# A nanobody against a polymer-forming cytoskeletal protein

A methionine, flexible and greasy, lies in a target loop where several nanobody side chains meet. It belongs to a polymer-forming cytoskeletal protein from Actinomycetes. Every structure and outcome here is computed, and nothing has been measured.

Target: MRTENGKIENRTTLTEYLQLHGMWVGDCTVTHGAHLQLHGTITGDLTVGKGSTATVHGMVSGHLTAIGRVEVAGMVVGRATGGGLTVARGAHVGR

Starting nanobody: QVQLQESGGGLVQPGGSLRLSCAASGDFSSFRLVGWYRQAPGHQRELVAVKVTGMPSFYTESVKGRFTISRDNARKMVYLQMNSLKPEDTAVYYCNAGRRRGGGPGSGTEFYWGQGTQVTVSS

The two are predicted to dock like this:
């Protein structure tokens, strides 16, 4: 598992397992069977493709689209949609 | 277009309390999102609390029930009340504020950060 504590500013896709405590600047698409464990912040939208997964303990500042499985235990400021979405008790999603 | 300055950090014994303040200058009213992060030396920076206009406040699990984020728009202040402090709360605490840069696809939230204030919890 790869852990990132700093900023990621020049990527739009994630194709590996990432534990992110820092900040992903812009939109993030999780694809190719990858997994995102988010403890930090995505400043844009998060899309999780079919066959990929994520756990959101931190914050997605934009919208979340969960085609693959995504558990939200933190916060999504925008809308959260998709058939793979689970929102844990105590999590917050916007409209 | 907002500048943020934290204050209120210091040295406190376990079980004690501190109130962090974050003074904003500039166009504070346009920022729906305010928050606090913290970073200990050699550790990851982590989200502590977020307040978004129109939503319940969010707290990371390790501080839930002990910390309270609040906002005073008239005074352009963000606060973090920290109670029942533990040694593991020792960190530099950063205030931030955010707003959407635009409305289209690929638009993100633009974040502005303070410079941090040190909190040390030690017996």
């Amino acid at each position: 598992m790869r852990t990132e504590n700093g900023k990621i500013e020049n990527r739009t896709t994630l194709t590996e397992y990432l534990q992110l405590h820092g900040m992903w600047v812009g939109d993030c698409t999780v694809t190719h069977g990858a997994h995102l464990q988010l403890h930090g912040t995505i400043t844009g939208d998060l899309t999780v493709g079919k066959g990929s997964t994520a756990t959101v303990h931190g914050m997605v500042s934009g919208h979340l689209t969960a085609i693959g499985r995504v558990e939200v235990a933190g916060m999504v400021v925008g809308r959260a949609t998709g058939g793979g979405l689970t929102v844990a008790r105590g999590a917050h999603v916007g409209r | 277009q907002v500048q943020l300055q934290e204050s209120g950090g210091g040295l406190v014994q376990p079980g004690g309390s501190l109130r962090l303040s974050c003074a904003a200058s500039g166009d504070f009213s346009s920022f729906r999102l305010v928050g606090w992060y913290r970073q200990a030396p050699g550790h990851q920076r982590e989200l502590v609390a977020v307040k978004v206009t129109g939503m319940p406040s969010f707290y990371t699990e390790s501080v839930k029930g002990r910390f309270t984020i609040s906002r005073d728009n008239a005074r352009k202040m963000v606060y973090l009340q920290m109670n029942s402090l533990k040694p593991e709360d020792t960190a530099v605490y950063y205030c931030n504020a955010g707003r959407r840069r635009g409305g289209g696809p690929g638009s993100g939230t633009e974040f502005y950060w303070g410079q941090g204030t040190q909190v040390t919890v030690s017996s």

Numbering runs sequentially along each chain, without an antibody scheme. That methionine is target Met59, and the binder's CDR1, CDR2 and CDR3 all reach it. Each variant mutates the baseline, the best binder so far.

## The CDR3 and CDR2 contacts

Q: In CDR3, Gly106 grazes target Asp27, while Phe111 rests on target Met23, Thr41, Thr43, Met59 and Ser61. Would G106K+F111M make the binder better?

A: Probably not; it looks worse, and no reliable pose emerges. Losing the broad aromatic face may hurt, but either mutation could be responsible.

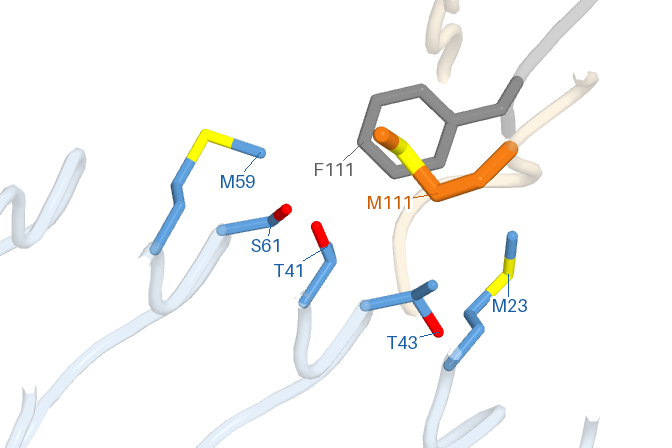
F111M beside target Met23, Thr41, Thr43 and Met59, with the old side chain gray, the new one orange and target residues blue. Each close-up shows one of several predicted models, with close polar atoms joined by dashes; the text goes by what most predictions agree on, which may be fewer bonds.

Q: Phe58 in CDR2 lies against target Gly74, Met75 and His92. Is F58L expected to increase affinity?

A: Yes, a large increase is expected, and this becomes the baseline. Leu58 keeps target Met75, leaves His92 and reaches Gly58 and Met59. In the binder's framework, Gln44 trades target His21 for Gly6, Glu46 packs against His21, and Leu47 forms a backbone hydrogen bond with it. The smaller side chain may let the whole binder settle closer.

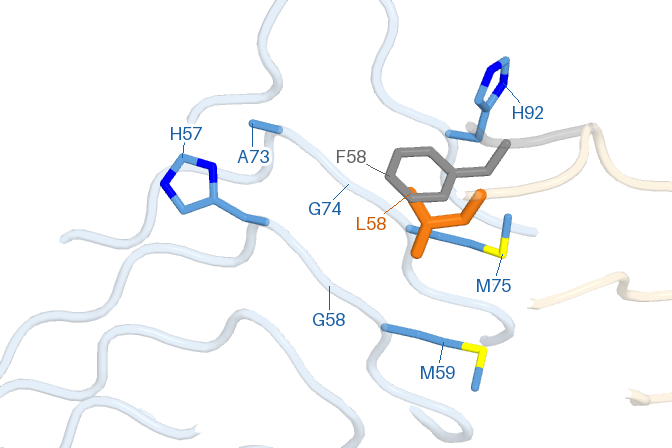
F58L among target Gly58, Met59, Gly74, Met75 and His92.

Q: In CDR3, Pro105 leans on target His63, and Gly108 brushes target Thr43 and Gly44. How does P105G+G108A affect the bound state?

A: The prediction is a more stable complex, so both mutations join the baseline. Gly105 has no lasting contact, Ala108 adds a light touch on target Gly26, and binder Gln44 now hydrogen-bonds to the backbone of target Thr3. Moving the loop's flexibility may help, though neither mutation can be credited alone.

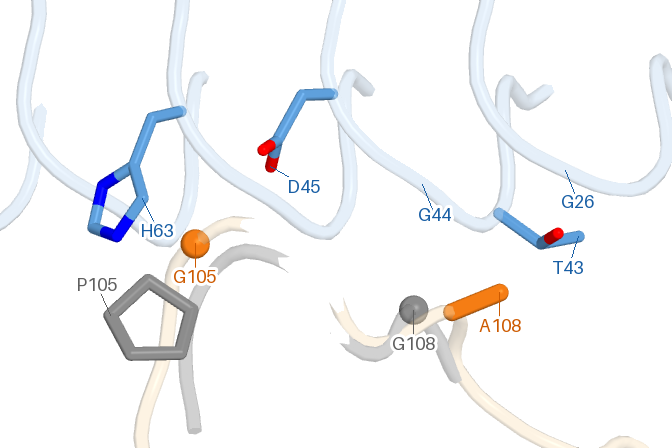
P105G+G108A near target Gly26, Thr43, Gly44 and His63.

Q: Binder Gly106 now makes no consistent contact. Where does G106Y land relative to the baseline?

A: Far below it in predicted binding, without a dependable pose. Glycine permits backbone shapes that other residues resist, and the loop may need one here.

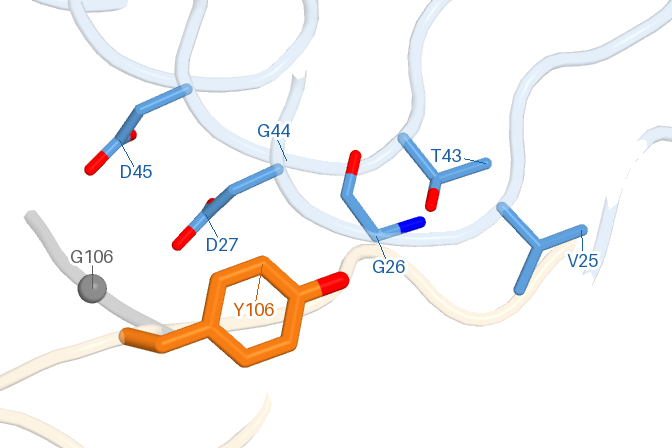
G106Y near target Gly26, Asp27, Thr43 and Asp45.

Q: Pro56 in CDR2 sits against target His92. Does P56S reduce binding?

A: Yes, the predicted drop is large. Ser56 only skims target Met75 and His92. Binder Met55 gains target Val93, but framework contacts with target Thr3, His21 and Gly22 are lost. Proline's rigid ring may hold CDR2 in shape.

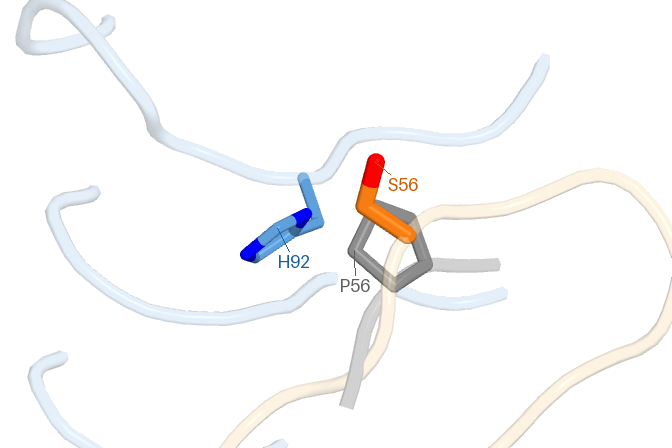
P56S beside target His92.

Q: Thr109 in CDR3 packs on target Thr43 and hydrogen-bonds to its backbone, partly through its own backbone. What is the net effect of T109N?

A: A large computed loss, with no trustworthy pose. Asparagine is also polar, but it lacks the branching next to the backbone that probably suits this strand-like pairing.

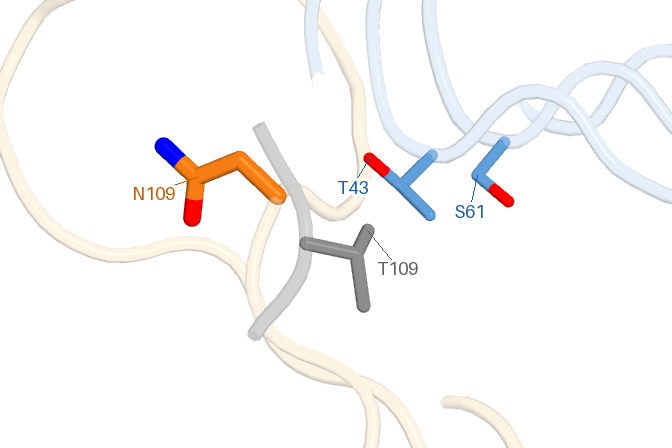
T109N near target Thr43 and Ser61.

Q: Binder Phe111 now covers target Met23, Thr41 and Thr43. Would F111Y make the binder better?

A: Probably not; it looks far worse. Tyr111 keeps that packing and hydrogen-bonds to target Ser61, but binder Arg100 loses its bond to Ser61, and framework contacts with target Thr3 and His21 go. Accommodating the hydroxyl may shift the binder.

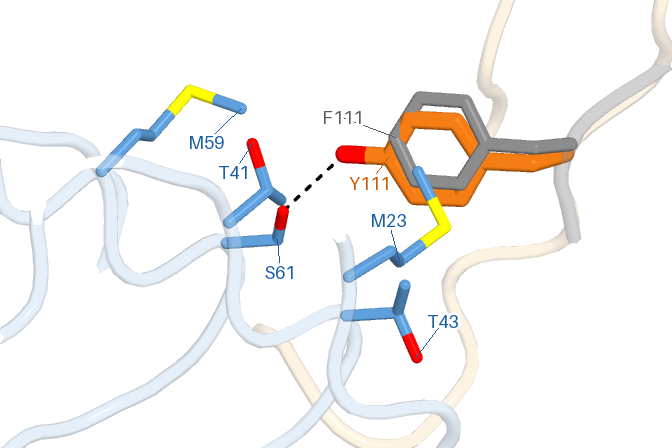
F111Y with target Met23, Thr41, Thr43 and Ser61.

## Around target Met59 and Ser61

Q: Leu33 in CDR1 touches target Met59, and binder Thr109 pairs with target Thr43. Is L33M+T109W expected to increase affinity?

A: No, a decrease is expected. Met33 extends to target Ser61, while Trp109 touches target Thr43 without the hydrogen bonds. Binder Gln44 and Arg100 also lose their bonds to target Thr3 and Ser61. The broken pairing is a plausible cause, though the mutations are not separated.

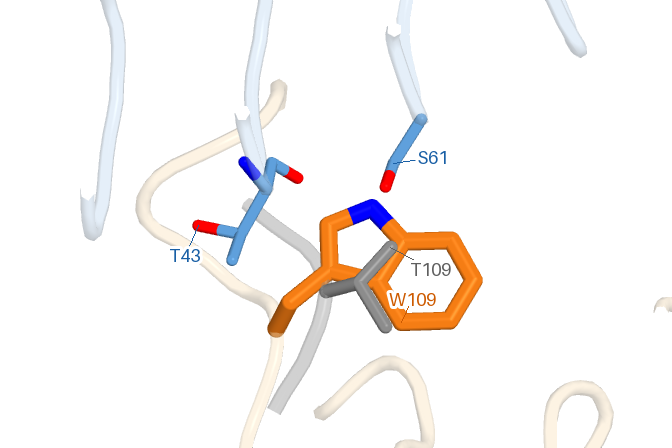
T109W near target Thr43 and Ser61.

Q: Val52 in CDR2 nestles against target Met75 and Val77. How would you characterise the impact of V52F?

A: The modelled complex is strongly destabilised, and no convincing pose remains. The ring is probably too large for the space.

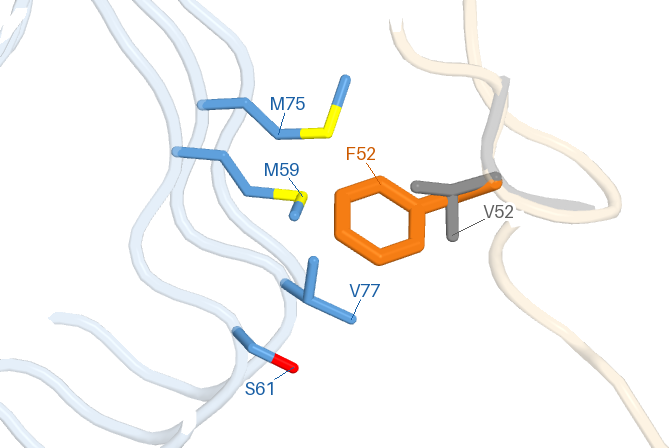
V52F, laid onto the earlier design's pose, near target Met59, Met75 and Val77.

Q: Arg100 in CDR3 hydrogen-bonds to the backbone of target Ser61. Where does R100Y land?

A: Far below the baseline, by prediction. Tyr100 finds no steady partner, and framework contacts with target Thr3 and Gly22 disappear, although binder Met55 gains target Val93. Arginine's long, flexible hydrogen-bond donor seems better able to reach that backbone.

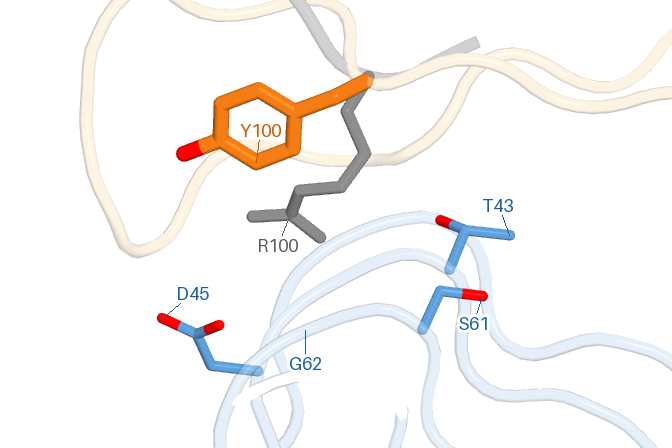
R100Y near target Asp45, Ser61 and Gly62.

## The margins of the loops

Q: In CDR3, Asn96 only grazes target Met23, and Gly106 has no regular partner. Does N96A+G106I reduce binding?

A: Yes, a steep fall is predicted. Neither new residue holds onto the target, and binder Tyr37 and Gln44 lose target Gly22 and Thr3, respectively. This fits a need for glycine at 106, but Ala96 may contribute.

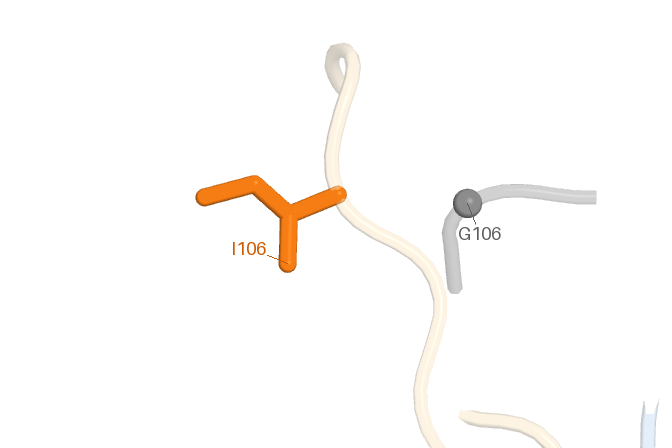
G106I, with the old binder laid onto the new pose and no target residue close enough to draw.

Q: Binder Pro56 rests on target His92. What is the net effect of P56K?

A: A large predicted loss. Lys56 still packs on His92 and adds a backbone hydrogen bond to it, yet the same framework contacts vanish as with serine. Both results suggest that proline's shape matters more than the local contact.

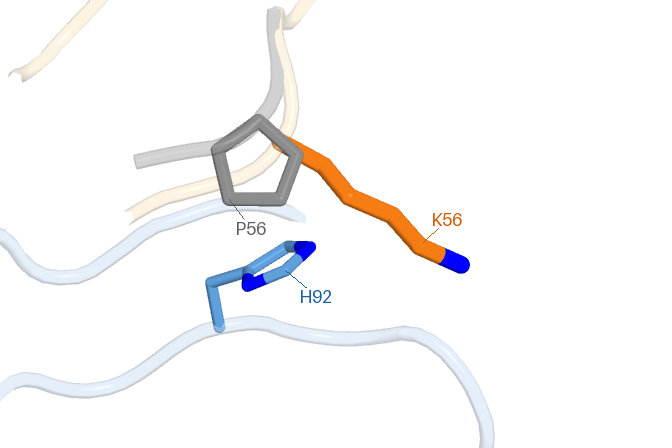
P56K beside target His92.

Q: Binder Gly105 has no settled contact. Would G105Y make the binder better?

A: Probably not; it looks much worse. Tyr105 reaches target His63, as the original proline did, while framework contacts with target Thr3 and Gly22 are lost. Bulk here may tilt the binder away from them.

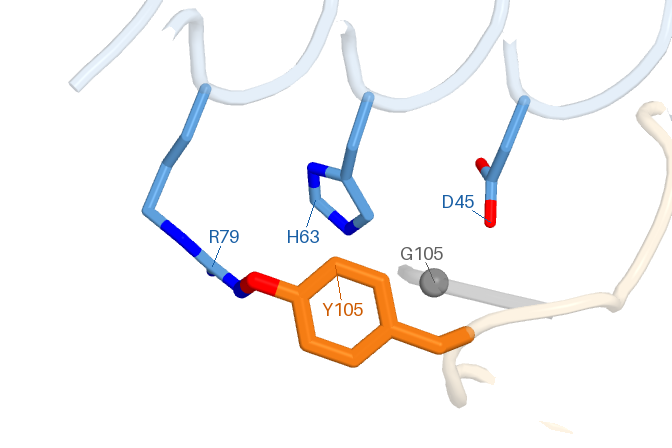
G105Y near target Asp45, His63 and Arg79.

Q: Met55 in CDR2 spans target Met75, Val77 and His92, while binder Gly105 stays clear of the target. Is M55L+G105T expected to increase affinity?

A: No, a large decrease is expected. Leu55 retains only target Met75, and Thr105 gains no stable contact. Binder Val52 loses target Met75, and binder Gln44 loses target Thr3. Leucine may lack methionine's reach, though Thr105 could share the blame.

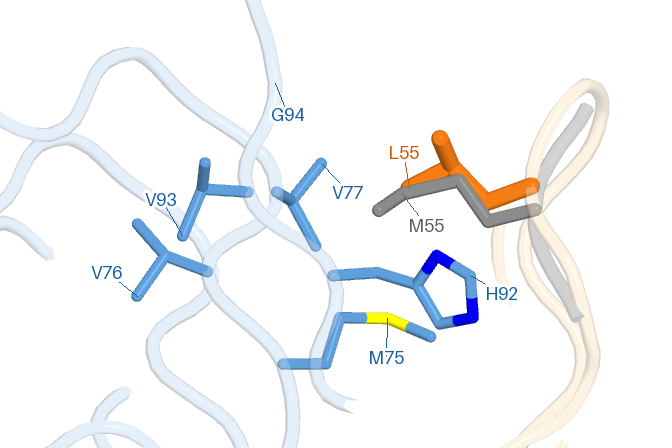
M55L near target Met75, Val77 and His92.

## The hydrophobic patches

Q: Binder Phe111 lies across target Met23, Thr41 and Thr43. What does F111D do to the bound state?

A: It is predicted to be greatly destabilised, with no credible pose. A short, charged side chain probably cannot cover this methionine and the threonine methyl groups.

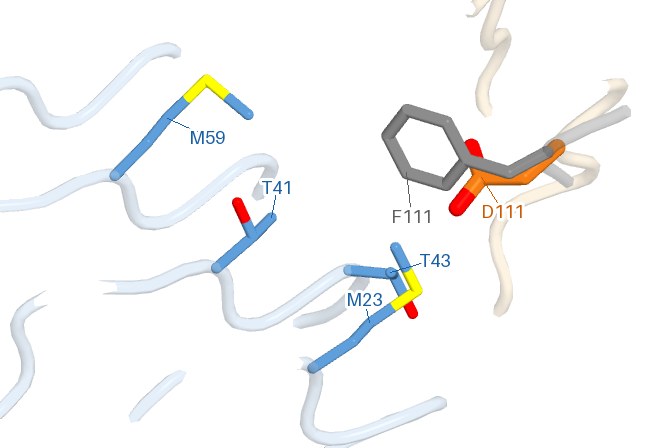
F111D beside target Met23, Thr41 and Thr43.

Q: Binder Leu58 fits against target Gly58, Met59, Gly74 and Met75, and binder Asn96 skims target Met23. Where does L58D+N96L land?

A: Far below the baseline in the computation, which yields no firm pose. Burying a charge between methionines is probably costly, but the effect of Leu96 is unresolved.

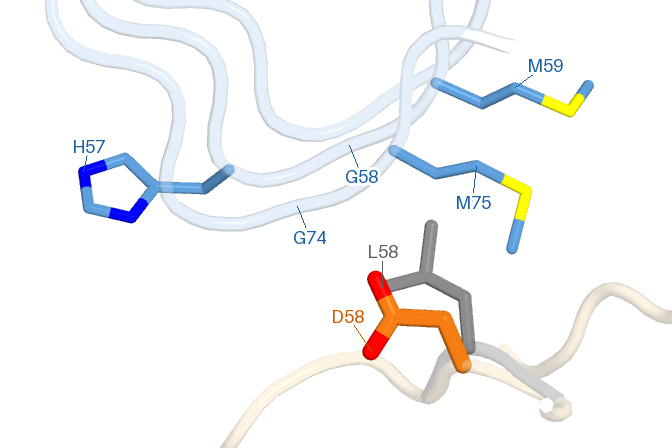
L58D, laid onto the earlier design's pose, near target Gly58, Met59, Gly74 and Met75.

Q: Binder Gly105 lacks a steady contact, and Phe111 packs on target Met23, Thr41 and Thr43. Does G105A+F111L reduce binding?

A: Yes, heavily by prediction, and the pose becomes uncertain. Leucine may cover too little of the patch, or alanine may constrain the loop.

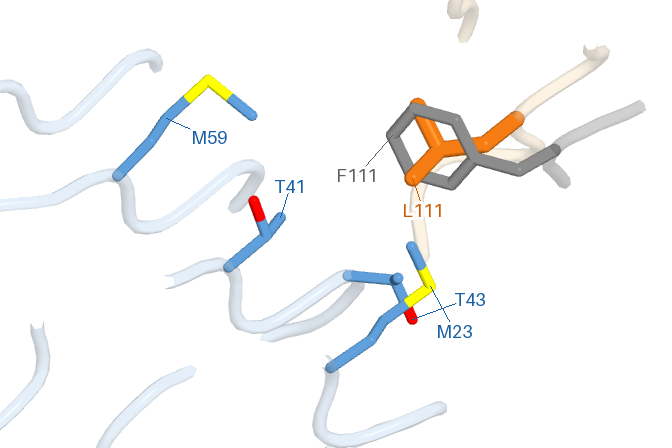
F111L beside target Met23, Thr41 and Thr43.

Q: Binder Leu58 contacts target Met59 and Met75 and their neighbouring glycines. What is the net effect of L58I?

A: A large modelled loss, without a reliable pose. Isoleucine matches leucine in size and greasiness but branches nearer the backbone, so precise shape appears to matter.

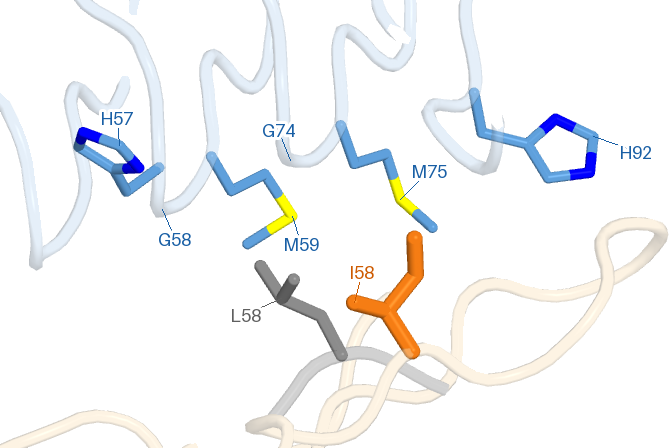
L58I among target Gly58, Met59, Gly74 and Met75.

Q: Binder Val52 meets target Met75 and Val77. Would V52L make the binder better?

A: Probably not; it looks far worse, and no clear pose is found. Together with phenylalanine, this suggests there is little room beyond valine.

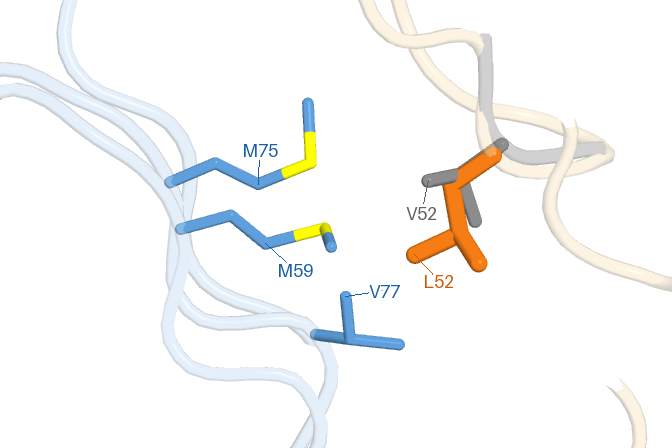
V52L, laid onto the earlier design's pose, near target Met59, Met75 and Val77.

## What the target wants

The best design carries F58L+P105G+G108A. It is predicted to bind far better than the start, with a confidently modelled interface.

Final nanobody: QVQLQESGGGLVQPGGSLRLSCAASGDFSSFRLVGWYRQAPGHQRELVAVKVTGMPSLYTESVKGRFTISRDNARKMVYLQMNSLKPEDTAVYYCNAGRRRGGGGGSATEFYWGQGTQVTVSS

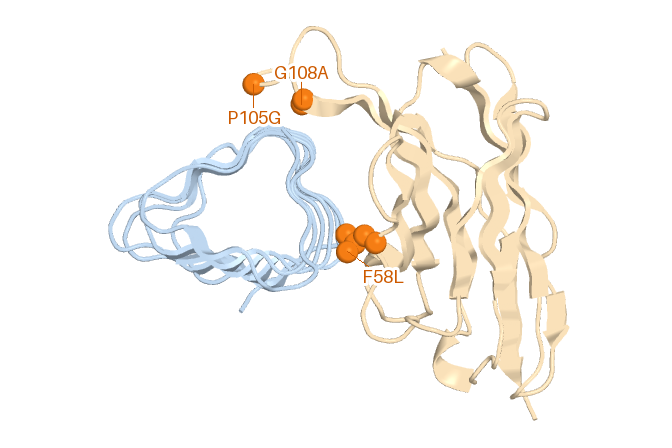
The final complex, with the target pale blue, the binder pale orange and side chains that differ from the start as orange spheres.

The predictions favor closely fitted hydrophobic residues over the target's methionines. In CDR2, that means leucine at 58 against target Met59 and Met75, a small valine at 52, probably a long methionine at 55, and proline at 56 beside target His92. In CDR3, they favor phenylalanine at 111 over target Met23, threonine at 109 paired with target Thr43, and arginine at 100 reaching the backbone of target Ser61. Glycines at 105 and 106, alongside alanine at 108, suit the loop.

They also favor keeping binder Tyr37, Gln44, Glu46 and Leu47 seated against the target around Thr3, His21 and Gly22. Avoid charge in the hydrophobic patches, extra bulk at 52, 105 or 106, and new local contacts that come at the expense of this framework grip.